The starting design is an antibody Fv modelled against 8-oxo-dGTP diphosphatase from Planctomycetota, with loops from both chains resting on the enzyme. All structures and binding effects described here are computed, and none has been measured.

The target sequence: MIGVVVREGRFLLIRRSAHVVAPRYYCFPGGGIHPGESEEEALVREFREELAVEVRPIRKIWRSVTPWQVQLSWWSAEIRGETCPTPNPAEVESVHWTTADEMANLPDSLPSNFEFLQAFRNGLIALRVEDAI

The starting design: VH: QVQLKQSGAELMKPGASVKISCKATGYTYTFYYMEWVKQRPGHGLEWIGEILVGVGHANYNEKFKGKATLTADTSSNTAYMQLSSLTSEDSAVYYCARTPGFYFGSPAPKVEIFWGQGTSVTVSS VL: DIQLTQSPASLSASVGETVTITCRASGNLLDLLAWYQQKQGKSPQLLVYNANNLADGVPSRFSGSGSGTQYSLKINSLQPEDFGNYYCQHLDPGSWTFGGGTKLELK

Numbering runs sequentially along each chain. Heavy-chain CDR-H3 lies against target Pro67, Trp68 and Leu72 and reaches Ser112. CDR-H1 and CDR-H2 cover the target helix bearing Pro111 and Phe114 and hydrogen-bond to nearby residues, while the light chain meets the target loop from Val20 to Ala22. This design is the current lead until a variant scores above it.

What does heavy-chain Y33L do in CDR-H1? It is predicted to impair binding severely. The tyrosine packs against target Tyr25 and Pro111 and hydrogen-bonds to the Ser109 backbone. Leucine offers neither a flat ring nor a hydroxyl, which may explain why the variant cannot be placed reliably on the target.

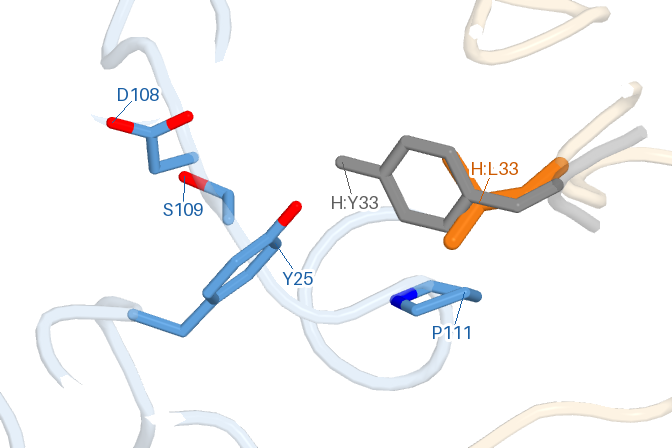
Heavy-chain Y33L near target Tyr25, Ser109 and Pro111, with the old side chain gray, the new one orange and target residues blue. Each close-up shows one of several predicted models, with close polar atoms joined by dashes; only those that persist from model to model count as bonds in the text.

How does heavy-chain P107Q, in CDR-H3, fare? It scores below the current lead. The proline only grazes target Val21 and Trp68, yet with glutamine the binding position becomes uncertain. Such light contacts explain little, though a flexible polar side chain may suit these nonpolar neighbors poorly.

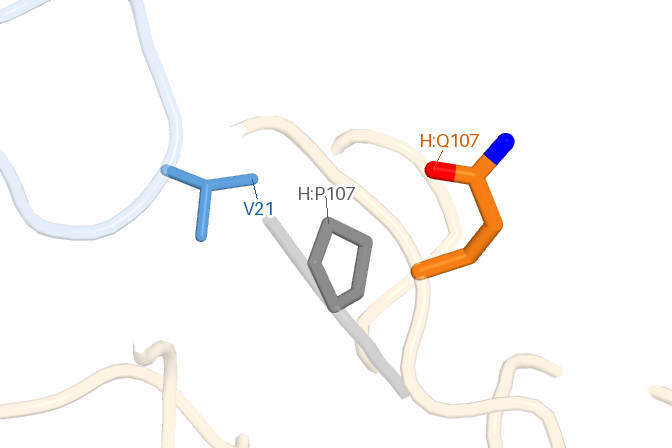
Heavy-chain P107Q beside target Val21.

What follows from light-chain G94D in CDR-L3? The variant is predicted to bind much more weakly. Gly94 just brushes target Tyr25, and the aspartate version has no dependable placement. The loop may need glycine's backbone freedom, or lack room for a charged side chain.

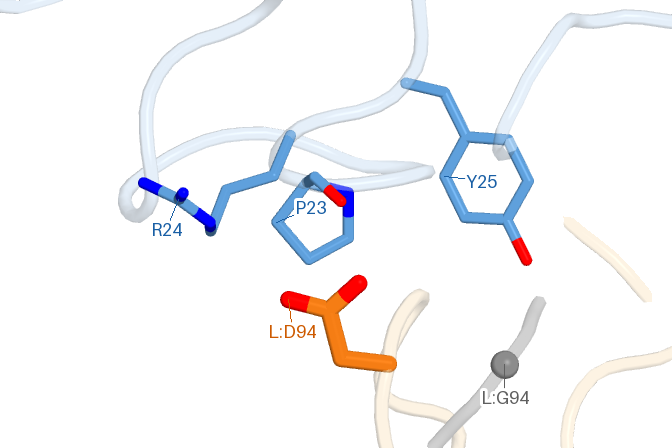
Light-chain G94D, overlaid on the earlier pose, near target Pro23, Arg24 and Tyr25.

What happens when heavy-chain F102I is paired with light-chain P93Y? The modelled interface improves, and this variant becomes the current lead. Light-chain Pro93 rests only on target Ala22, whereas tyrosine also reaches Tyr25, Leu110 and Pro111. Heavy-chain position 102 makes only glancing contacts with either side chain. Heavy-chain Pro100 loses its packing on target Pro67, and heavy-chain Tyr103 its backbone hydrogen bonds to target Ser112. The new ring's wider coverage plausibly outweighs these losses, but neither substitution is tested alone.

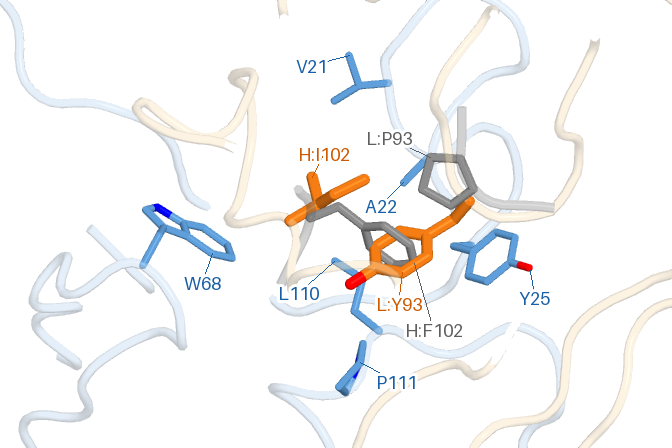
Light-chain P93Y and heavy-chain F102I among target Ala22, Tyr25, Trp68, Leu110 and Pro111.

Where does heavy-chain Y103M/S106L leave the design? It is predicted to bind more weakly than the current lead. Methionine keeps the tyrosine's contacts with target Trp68 and Leu72 and trades Val70 for Thr66, while leucine packs on target Gly32, which serine hardly reaches. Heavy-chain Phe104 shifts from target Ile2 to Arg16. Losing the ring or disturbing the loop could be responsible; the contacts do not settle it.

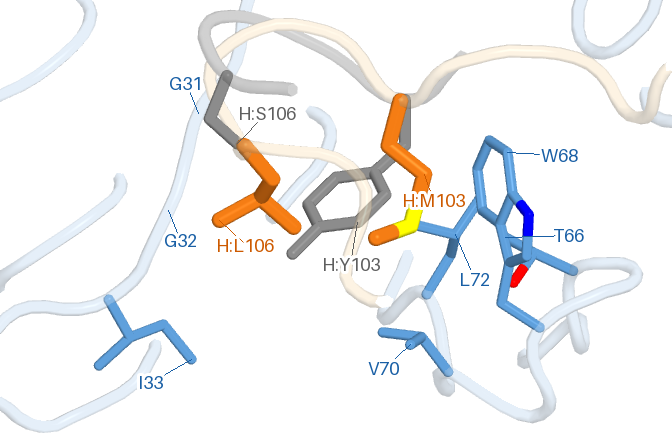
Heavy-chain Y103M/S106L with target Gly32, Thr66, Trp68, Val70 and Leu72.

And heavy-chain P100N/S106N/P107V, all in CDR-H3? This variant scores above the current lead and replaces it. Asn100 restores packing on target Pro67, and Val107 settles against target Val21 where proline has no lasting contact. Asn106 merely skims target Trp68. Valine's fit to a nonpolar neighbor is consistent with glutamine's earlier result, and removing two prolines may let the loop adjust, but the credit belongs to the three together.

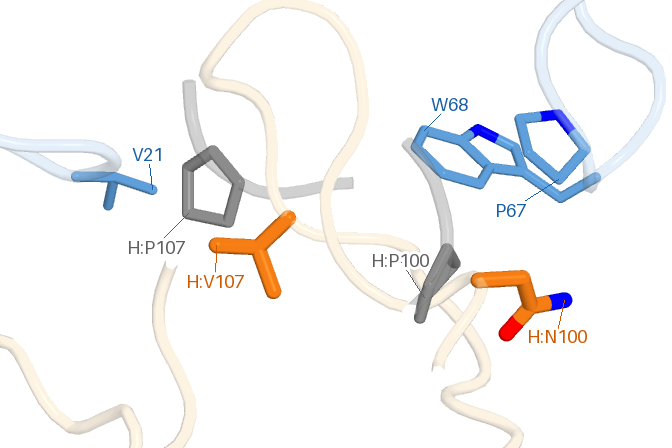
Heavy-chain P100N and P107V near target Val21, Pro67 and Trp68.

What is the effect of heavy-chain F31L in CDR-H1? The modelled interface deteriorates sharply. Phenylalanine spans target Pro111, Phe114, Glu115 and Gln118, while leucine reaches only the middle two. Heavy-chain Tyr29 also loses its hydrogen bonds to the target backbone at Val65 and Thr66, and new contacts from heavy-chain Tyr27 and His57 do not compensate. A broad ring on this helix seems to steady the neighboring contacts too.

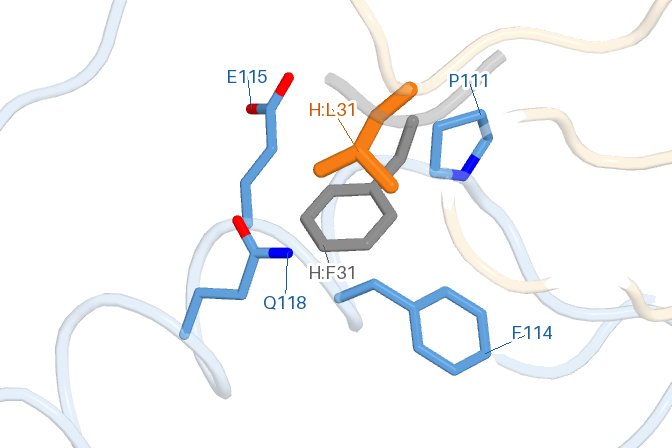
Heavy-chain F31L against target Pro111, Phe114, Glu115 and Gln118.

How does the design respond to heavy-chain F104A? The substitution is predicted to improve binding, giving a new current lead. Phenylalanine packs on target Ile2, Phe28 and Ser112; alanine gives that up and hydrogen-bonds to Ser112 through its backbone. Next door, heavy-chain Tyr103 gains a hydrogen bond to target Ser64 and packing on Val65, although light-chain Leu30 loses target Val21. Removing bulk apparently lets CDR-H3 seat itself better.

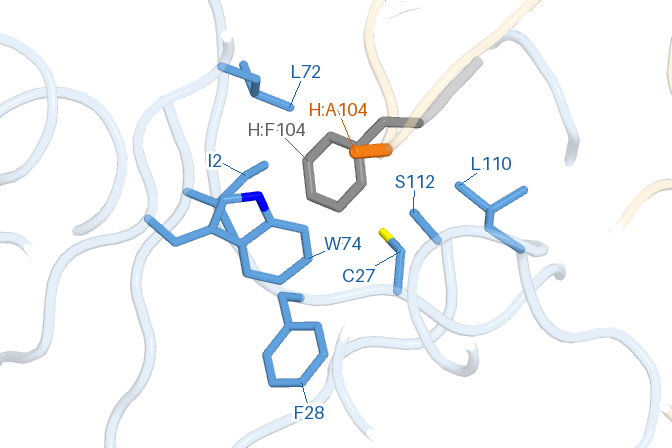
Heavy-chain F104A near target Ile2, Phe28 and Ser112.

What comes of heavy-chain Y29F/I102E? The pair scores far below the current lead, and the antibody shifts on the target. Tyr29 hydrogen-bonds to the backbone of target Val65 and Thr66, but phenylalanine, lacking the hydroxyl, holds no stable contact. Ile102 by now packs on target Val21 and Ala22. Glutamate moves to Leu72 and Ser112, hydrogen-bonding to the latter but approaching the like-charged Glu115. Heavy-chain Phe31 and Tyr33 both lose target Pro111. The missing hydroxyl and charge repulsion may each contribute.

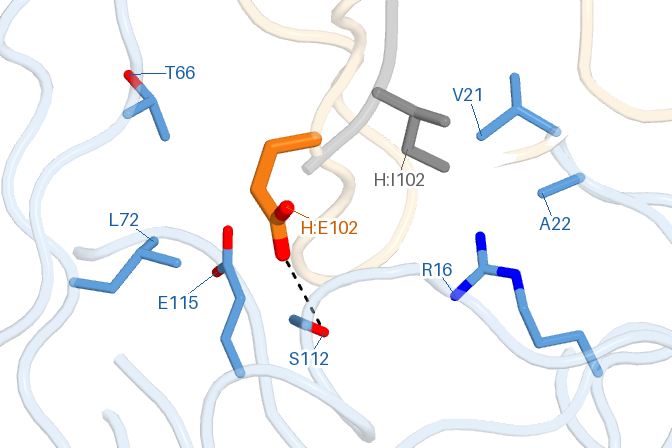
Heavy-chain I102E with target Val21, Ala22, Leu72, Ser112 and Glu115.

What about heavy-chain I102V/Y103R with light-chain G94F? Predicted binding is much weaker, and the model finds no convincing arrangement of the complex. In the current lead, heavy-chain Tyr103 hydrogen-bonds to target Ser64 and Glu115 and packs along Val65 to Trp68, a fit that charged, flexible arginine is unlikely to copy. Valine shortens the side chain facing target Val21 and Ala22, and phenylalanine replaces a glycine whose backbone now hydrogen-bonds to target Tyr25. Any of these could do the damage.

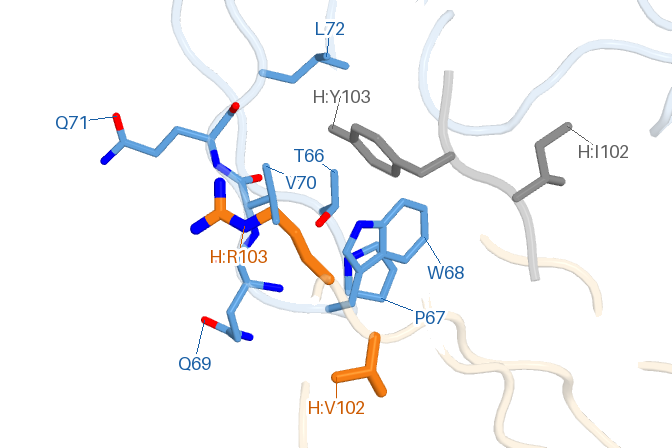
Heavy-chain I102V/Y103R, overlaid on the earlier pose, near target Thr66, Pro67, Trp68 and Leu72.

How does heavy-chain Y33F/A104F with light-chain L32V compare? It scores far below the current lead, with no trustworthy binding position. Heavy-chain position 33 loses the hydroxyl available to the target Ser109 backbone, position 104 regains the bulk whose removal helped, and light-chain position 32 has less reach toward target Val21. The first two echo earlier results, but their shares cannot be separated.

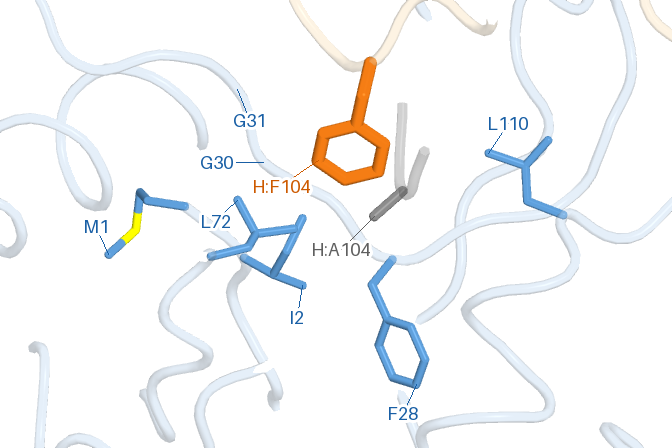
Heavy-chain A104F, overlaid on the earlier pose, near target Ile2, Phe28 and Leu72.

What does heavy-chain A104I/P109E bring? The modelled interface deteriorates greatly. Isoleucine packs on target Leu72 in place of alanine's backbone hydrogen bond to Ser112, and heavy-chain Tyr103 loses target Ser64 and Val65, the very contacts gained with alanine. Pro109 lies against target Trp68, whereas glutamate only grazes Val70. Extra packing from heavy-chain Tyr29 and light-chain Leu30 is not enough. Bulk at 104 again looks costly, though the lost proline contact may matter too.

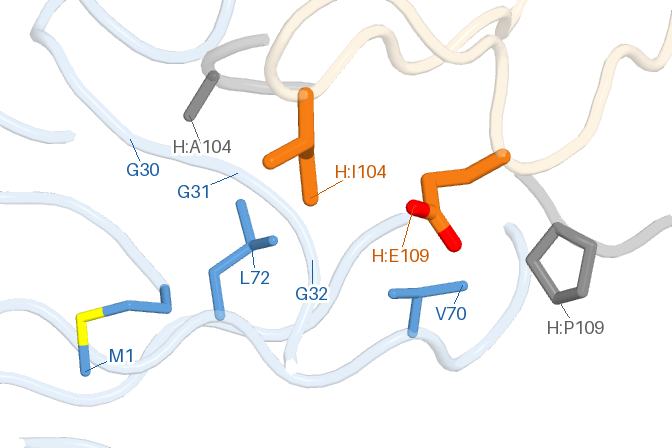
Heavy-chain A104I/P109E near target Val70 and Leu72, with the earlier binder overlaid on the new pose.

What changes with light-chain Y93W? It is predicted to impair binding. Tryptophan keeps target Ala22 and Tyr25 but exchanges Leu110 for Pro111. Heavy-chain His57 gains target Phe114, while heavy-chain Tyr29 loses both hydrogen bonds to the target backbone and heavy-chain Tyr103 loses target Val65. The larger ring may nudge the whole antibody out of register.

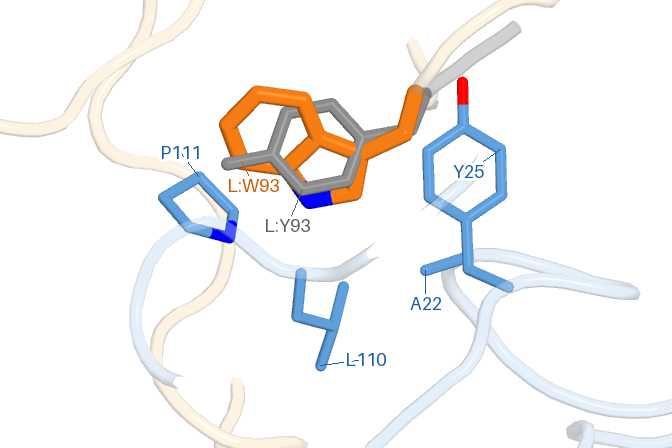
Light-chain Y93W with target Ala22, Tyr25, Leu110 and Pro111.

And heavy-chain Y103F with light-chain D92S? The variant is predicted to bind far more weakly, and its position on the target is unresolved. Phenylalanine keeps the ring but lacks the hydroxyl that likely links Tyr103 to target Ser64 and Glu115. Serine may be too short to match Asp92, which packs on target Val21 and hydrogen-bonds to the Ala22 backbone. Either loss could explain the result.

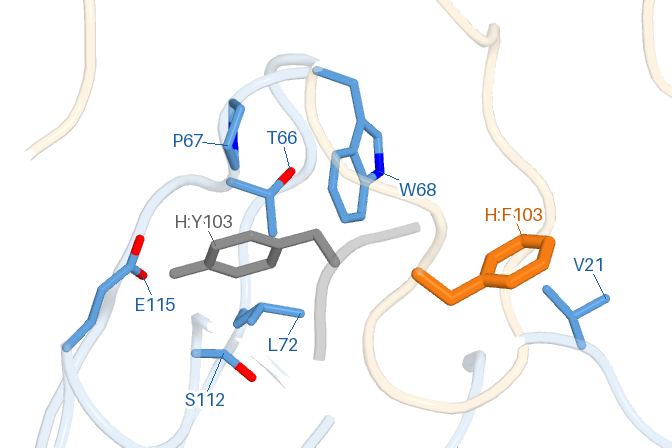
Heavy-chain Y103F among target Thr66, Pro67, Trp68, Leu72, Ser112 and Glu115.

The best design overall carries heavy-chain P100N/F102I/F104A/S106N/P107V and light-chain P93Y. It scores far above the start, and its interface is predicted with confidence.

Its sequence: VH: QVQLKQSGAELMKPGASVKISCKATGYTYTFYYMEWVKQRPGHGLEWIGEILVGVGHANYNEKFKGKATLTADTSSNTAYMQLSSLTSEDSAVYYCARTNGIYAGNVAPKVEIFWGQGTSVTVSS VL: DIQLTQSPASLSASVGETVTITCRASGNLLDLLAWYQQKQGKSPQLLVYNANNLADGVPSRFSGSGSGTQYSLKINSLQPEDFGNYYCQHLDYGSWTFGGGTKLELK

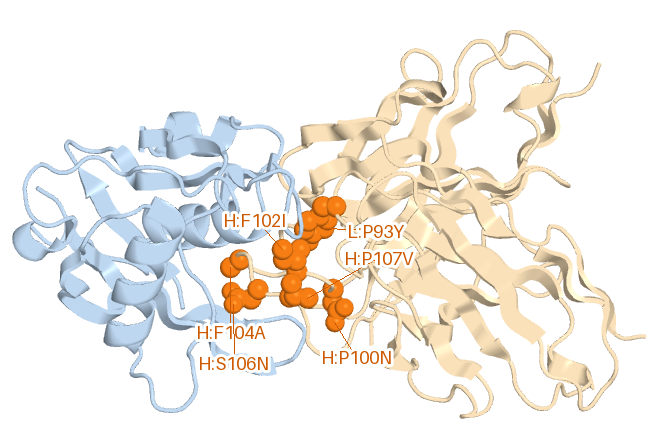
The final complex, with the target pale blue, the binder pale orange and side chains that differ from the start as orange spheres.

For this target, the predictions favor aromatic side chains that cover nonpolar surface and, where the target offers a partner, add a hydrogen bond. Heavy-chain Phe31 suits the helix around target Phe114, and heavy-chain Tyr33 suits target Tyr25, Pro111 and the Ser109 backbone. Light-chain position 93 prefers tyrosine to tryptophan. Heavy-chain Tyr29 and Tyr103 hold the target stretch from Ser64 to Trp68, although the evidence for their hydroxyls comes from combined substitutions.

Around these anchors, the predictions favor alanine at heavy-chain 104 and glycine at light-chain 94. Less certainly, they favor branched nonpolar residues at heavy-chain 102 and 107 facing target Val21, heavy-chain Pro109 on target Trp68, and light-chain Asp92 at the target Ala22 backbone. They argue against leucine in place of the CDR-H1 rings, bulk at heavy-chain 104, and new acidic side chains beside target Tyr25, Trp68 or Glu115.